# Shaping a minibinder for a RelE/StbE family toxin

We start with a 64-residue minibinder of three helices, which the prediction cannot place on its target with any confidence. The target is an addiction module toxin of the RelE/StbE family from Pseudomonadota, or possibly one domain of it.

Target sequence: MNLRYTPQARSDLAEIHDYIAQENPAAARRVVQLVRDSAKALPDNPLVGRPGRVPGTRELAIGRFPFVLAYRVSSDEVQILSVIHTARAWPESF

Starting binder: SERERRRAEREFSALRAEFNRAVRQGRREEARRVGARLRAVVKKSGNPDLNAAYYALIFPVLRQ

The predicted pose of the binder on its target:
Amino acid sequence: MNLRYTPQARSDLAEIHDYIAQENPAAARRVVQLVRDSAKALPDNPLVGRPGRVPGTRELAIGRFPFVLAYRVSSDEVQILSVIHTARAWPESF
Amino acid sequence: SERERRRAEREFSALRAEFNRAVRQGRREEARRVGARLRAVVKKSGNPDLNAAYYALIFPVLRQ
Repeated sequence: MNLRYTPQARSDLAEIHDYIAQENPAAARRVVQLVRDSAKALPDNPLVGRPGRVPGTRELAIGRFPFVLAYRVSSDEVQILSVIHTARAWPESF
Repeated sequence: SERERRRAEREFSALRAEFNRAVRQGRREEARRVGARLRAVVKKSGNPDLNAAYYALIFPVLRQ
């Protein structure tokens, strides 16, 4: 089962990185790496996240970090739809 | 030490809850003060995971 990021999810990660990197580049890299590591586990256990707020999606909380991975599972891939900061408004659609 | 690491994690978790509550209530000065306490806990601990969590938590909200 393959892992893929949508353009929106790639943009979300870049935005997160760039905001943090203004203050601490090493912290920015570590945050992005931890998000990527969490996503890498999903193809082996795609149903570990909870059913998402948007129908047809699932959500994986990332430990002590204020991020949730919104993702979708199809027969041949896990697709990361967005990386959402929990202090921000939840998207109505992806 | 393991004991110090666990204490820092517990303290971080409690302060994160305070920070999030202040933000939800629109209490910006309180959120800023709690954010300063979070930074102090992270700095004392030397824990790079808590450091990353700190910057992820406060940056989008407070802008620095």

Every structure and outcome here comes from computation, with no assay behind it. Each round edits the parent, the best binder so far, and is judged against it.

## Round 1: Y55R/A56I

Both edits fall in helix 3, where Y55 and A56 have no reliable contacts to describe. In the prediction, Y55R/A56I appears to impair binding. The variant's placement is also uncertain, so contacts cannot explain why. We keep the starting design.

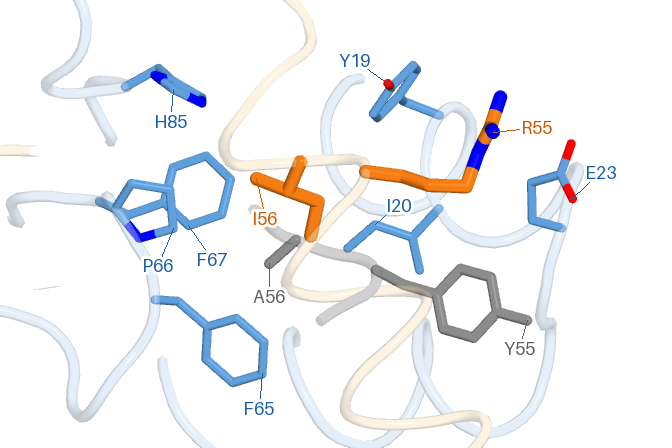
Binder edits Y55R/A56I (old side chains gray, new ones orange) with target residues in blue, including Y19, E23, F65 and F67. Here and below, any dashes link polar atoms that lie close in one sampled model; the text follows the consensus of the predictions, so the two can differ.

## Round 2: L57I/V61I

L57 and V61, also in helix 3, likewise have no assignable partners. For L57I/V61I, predicted binding is higher, and this becomes the parent. The binder now settles with I57 against target P66, while I61 makes no lasting contact. Branched isoleucine may fit the proline ring well, but the two edits share the credit.

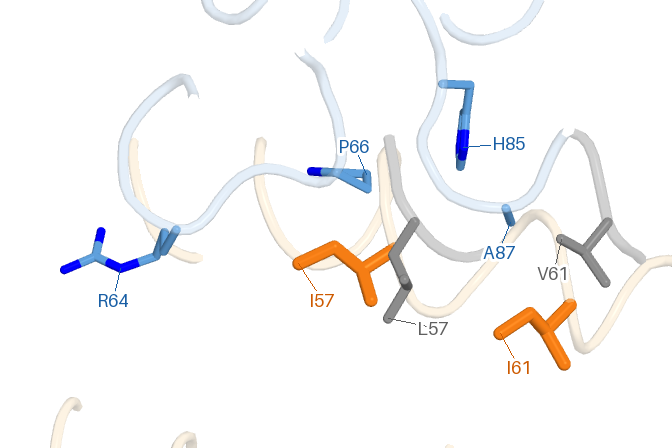
L57I/V61I with target R64, P66, H85 and A87.

## Round 3: F59R/R63K

In helix 3, F59 rests on target E23 and R63 on target Y19. F59R/R63K greatly strengthens predicted binding and is carried forward. R59 stays against E23 and adds a salt bridge, K63 only grazes Y19 and E23, and binder A56 leaves target F65. Giving the glutamate a positive partner in place of an aromatic ring plausibly helps, although neither edit is tested alone.

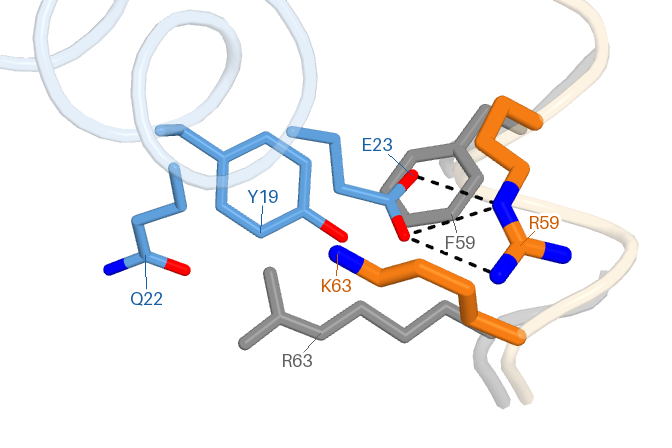
F59R/R63K with target Y19, Q22 and E23.

## Round 4: P48S/I57F

P48, early in helix 3, lies against target R30, and I57 against target P66. Following P48S/I57F, predicted affinity decreases, so the parent stands. S48 hardly reaches R30, while F57 still meets P66. The bulkier ring may fit less well, or serine may alter the start of the helix; the contacts do not settle it.

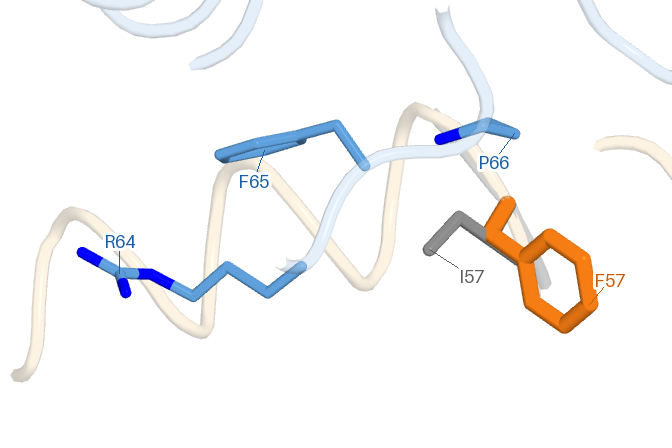
I57F with target R64, F65 and P66.

## Round 5: A53R/I58V

In helix 3, A53 touches target F65, while I58 has no regular partner. A53R/I58V is predicted to make the design bind worse, and we discard it. R53 lies against target F65 and R64, bringing two positive charges together. Repulsion is a likely cost. Binder R16 also loses its hydrogen bond to the R64 backbone.

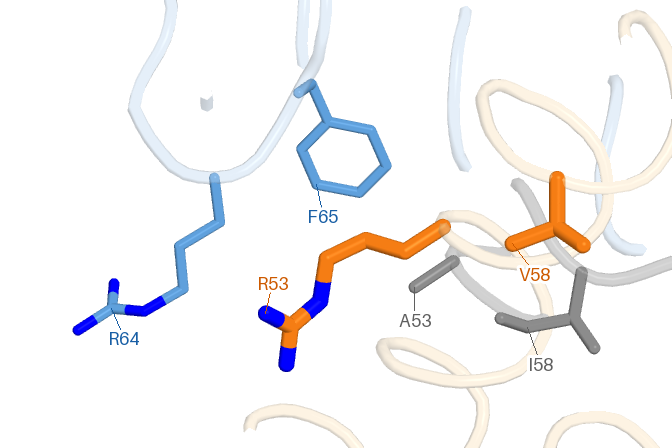
A53R/I58V with target R64 and F65.

## Round 6: Q25E/A53R

The edit at A53, beside target F65, now accompanies one at Q25, a helix 1 residue with no stable target contact. For Q25E/A53R, the model expects binding to fall, and the parent stays. E25 finds no partner, R53 again crowds target R64, and binder R16 again loses its hydrogen bond. The repetition points toward A53R without isolating it.

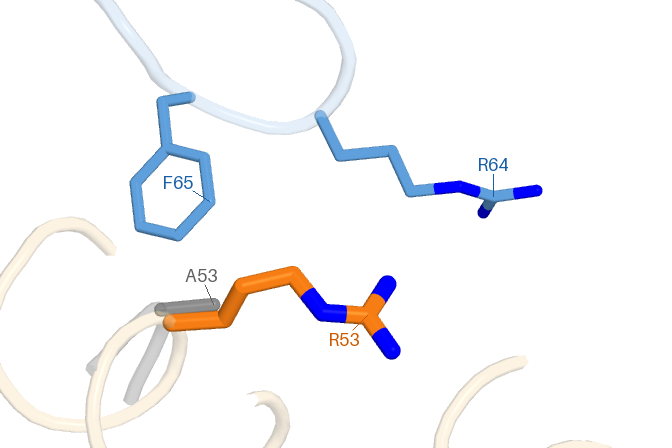
A53R with target R64 and F65.

## Round 7: N51Y/I57T

In helix 3, N51 hydrogen-bonds to target N24, and I57 covers target P66. N51Y/I57T appears to impair modelled binding severely and is dropped. No reliable placement remains. Tyrosine is probably too long to reproduce the hydrogen bond, and threonine offers the proline less nonpolar surface.

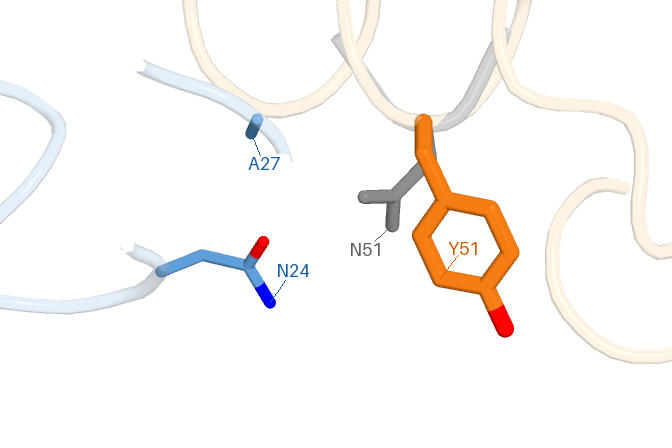
N51Y overlaid on the parent's pose, with target N24 and A27.

## Round 8: R16L/P48E

R16 in helix 1 hydrogen-bonds to the backbone of target R64, and P48 leans on target R30. For R16L/P48E, computed binding is higher, giving us a new parent.

L16 has no lasting target contact, E48 only brushes R30, and binder R59 loses its packing against target E23. However, binder V23 in helix 1 and R28 and A31 in helix 2 now gather on target W90. The benefit may therefore be indirect, with a shift in seating that covers the large tryptophan ring. We cannot tell which edit is responsible.

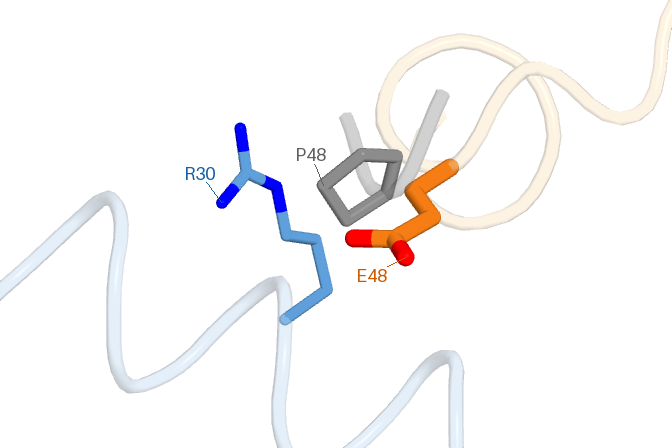
P48E with target R30.

## Round 9: I57S/I61V

In this parent, I57 contacts target R64 and P66. I61 lies against target R88 and W90, with a backbone hydrogen bond to W90. I57S/I61V weakens predicted binding and is set aside.

S57 keeps only P66, and V61 has no steady partner. Binder R59 regains its packing on target E23, but binder V23, R28 and A31 all leave W90. The smaller side chains probably supply too little nonpolar bulk to hold this region together.

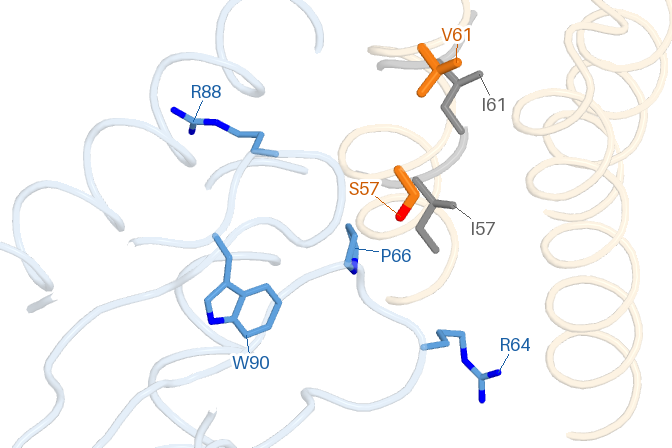
I57S/I61V with target R64, P66, R88 and W90.

## Round 10: R27Y/A52F

R27, in a loop, skims target W90, while A52 in helix 3 nestles against target R30 and F65. After R27Y/A52F, predicted affinity decreases sharply, and we retain the parent. The variant has no dependable binding position, perhaps because phenylalanine overfills a space suited to a methyl group.

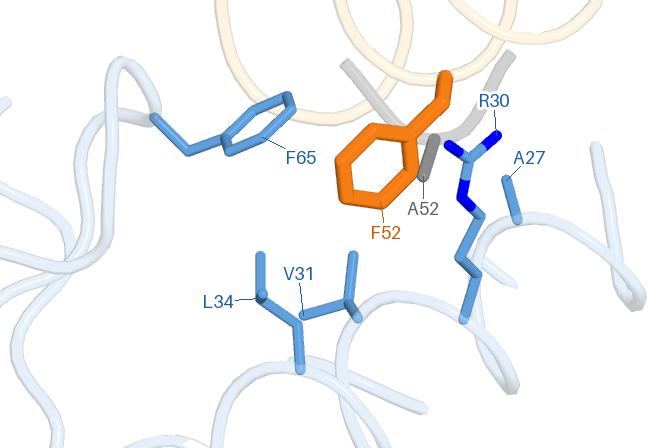
A52F with target A27, R30, V31, L34 and F65.

## Round 11: A52Q/I61V

A52 meets target R30 and F65, and I61 meets target R88 and W90. A52Q/I61V makes the design bind far worse in the model, so the parent remains. The complex becomes uncertain. A second larger residue at 52 supports the idea of limited room, although shortening I61 may also cost packing.

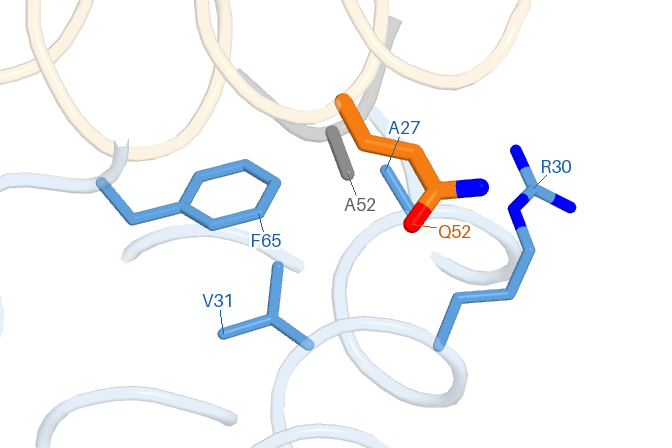
A52Q with target A27, R30, V31 and F65.

## Round 12: N51F/Q64N

N51 hydrogen-bonds to target N24. The terminal Q64 rests on target A89 and W90 and hydrogen-bonds to the backbone of target R88 and W90. For N51F/Q64N, binding is expected to fall steeply, and neither edit is kept. The binder loses its defined position. Phenylalanine cannot supply the side-chain hydrogen bond, and the shorter asparagine may not reach the target backbone.

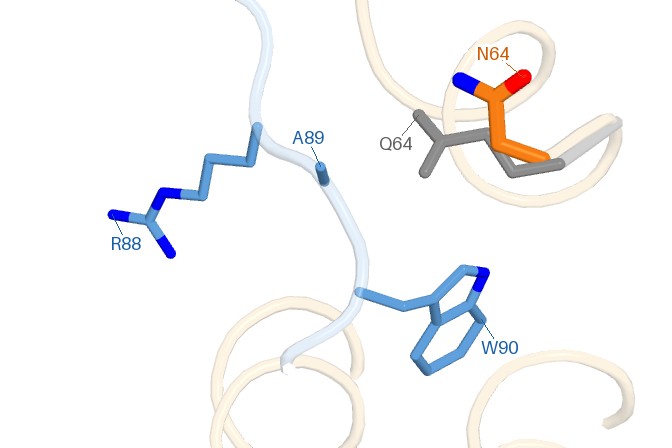
Q64N overlaid on the parent's pose, with target R88, A89 and W90.

## Round 13: N51Y/Y55F

N51 pairs with target N24, and Y55, one helical turn along, spans target E23, N24 and A27. N51Y/Y55F appears to impair predicted binding greatly, leaving the parent in place. No trustworthy pose emerges. Losing the small amide at 51 is again a plausible cause, but we cannot separate it from losing the hydroxyl at 55.

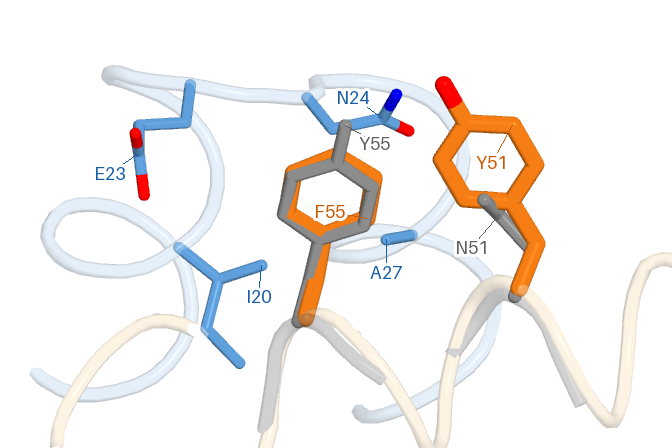
N51Y/Y55F overlaid on the parent's pose, with target I20, E23, N24 and A27.

## Round 14: Y55L/K63A

Y55 covers target E23, N24 and A27, while K63, late in helix 3, lies against E23 and forms a salt bridge. For Y55L/K63A, modelled binding is much lower, and the pair is discarded. The variant cannot be placed reliably. Removing a broad ring and a positive charge together probably loosens the hold around E23.

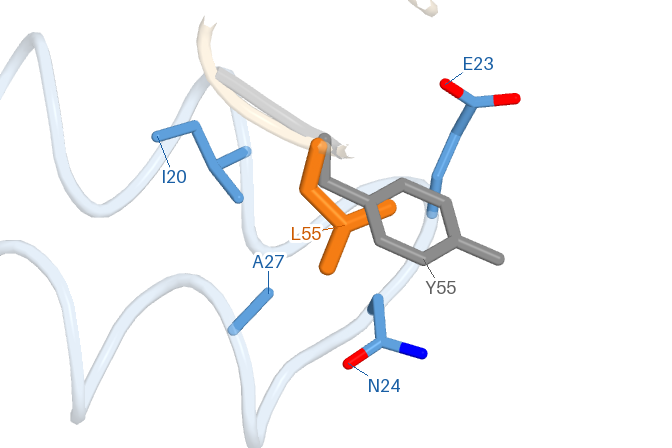
Y55L overlaid on the parent's pose, with target I20, E23, N24 and A27.

## Round 15: D49T/K63R

These helix 3 residues both form salt bridges, D49 with target R30 and K63 with target E23. D49T/K63R drastically weakens computed binding, so the parent stays. The arrangement of the complex is unresolved. Threonine removes a charge while arginine preserves one, making D49T the more obvious suspect, though arginine's different shape may matter too.

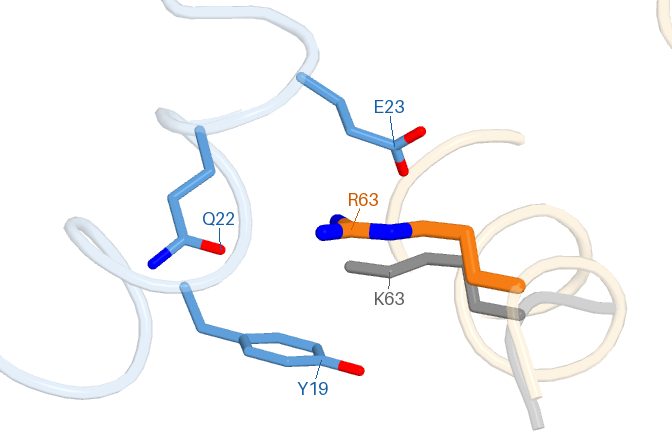
K63R overlaid on the parent's pose, with target Y19, Q22 and E23.

## Round 16: N20V/A22M

In helix 1, N20 lightly touches target R88, and A22 just reaches target W90. With N20V/A22M, predicted affinity decreases, and we keep the parent.

V20 now meets W90, while M22 has no consistent partner. Binder V23, D49 and I57 gain contacts with target P91, L34 and W90, respectively, but binder V23, R28 and A31 let go of W90. The new contacts apparently do not compensate for that cluster.

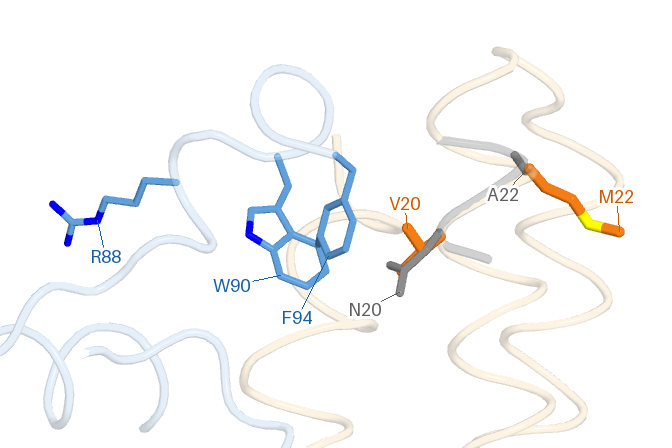
N20V/A22M with target R88, W90 and F94.

## Round 17: N51F/K63E

N51 supplies the hydrogen bond to target N24, and K63 a salt bridge to target E23. N51F/K63E is predicted to make the design bind far worse and is not adopted. No clear pose survives. The likely costs are a missing polar partner for N24 and a negative charge facing E23.

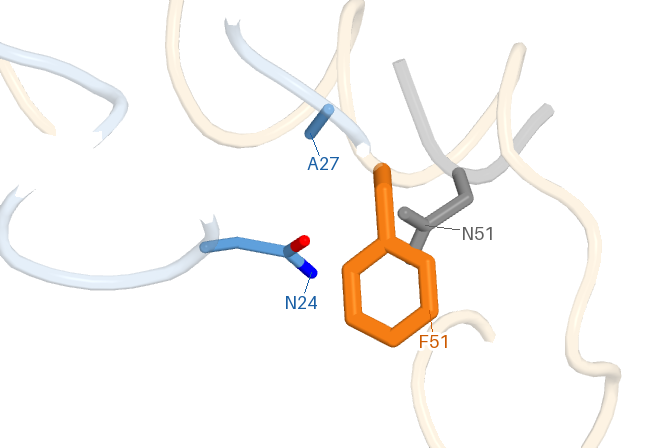
N51F with target N24 and A27.

## What the target wants from a binder

The best design is the round 8 parent, carrying R16L/P48E/L57I/F59R/V61I/R63K. It is predicted to bind far better than the start, with a confidently modelled interface.

Final binder: SERERRRAEREFSALLAEFNRAVRQGRREEARRVGARLRAVVKKSGNEDLNAAYYAIIRPILKQ

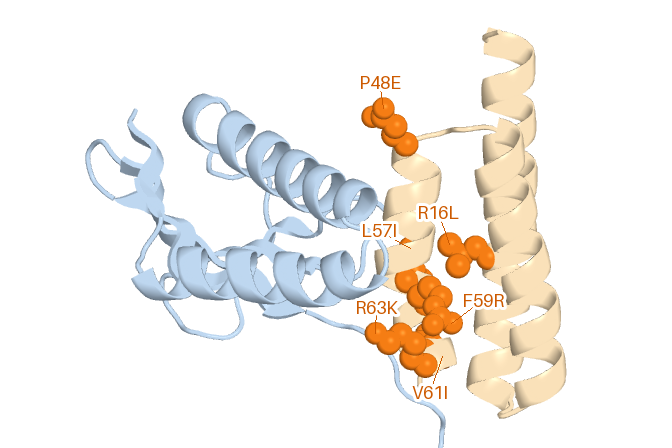
The whole final complex, with the target pale blue, the binder pale orange and side chains that differ from the start as orange spheres.

The predictions favor an interface carried mainly by helix 3, although paired edits make each preference an inference. They favor complementary polar groups: positive R59 and K63 for target E23, negative D49 for target R30, and the small amide of N51 for target N24.

They also favor packing matched to the available room. Binder alanines 52, 53 and 56 sit against target F65, and aromatic Y55 covers target E23, N24 and A27. Isoleucines 57 and 61 meet target P66 and W90, respectively. Binder V23, R28, A31 and Q64 further enclose W90, with Q64 also hydrogen-bonding to the target backbone.

The predictions argue against aromatic rings at binder position 51, bulk at 52, and positive charge at 53 beside target R64. They likewise disfavor variants that shrink the two isoleucines, remove the salt bridges or break up the cluster around target W90.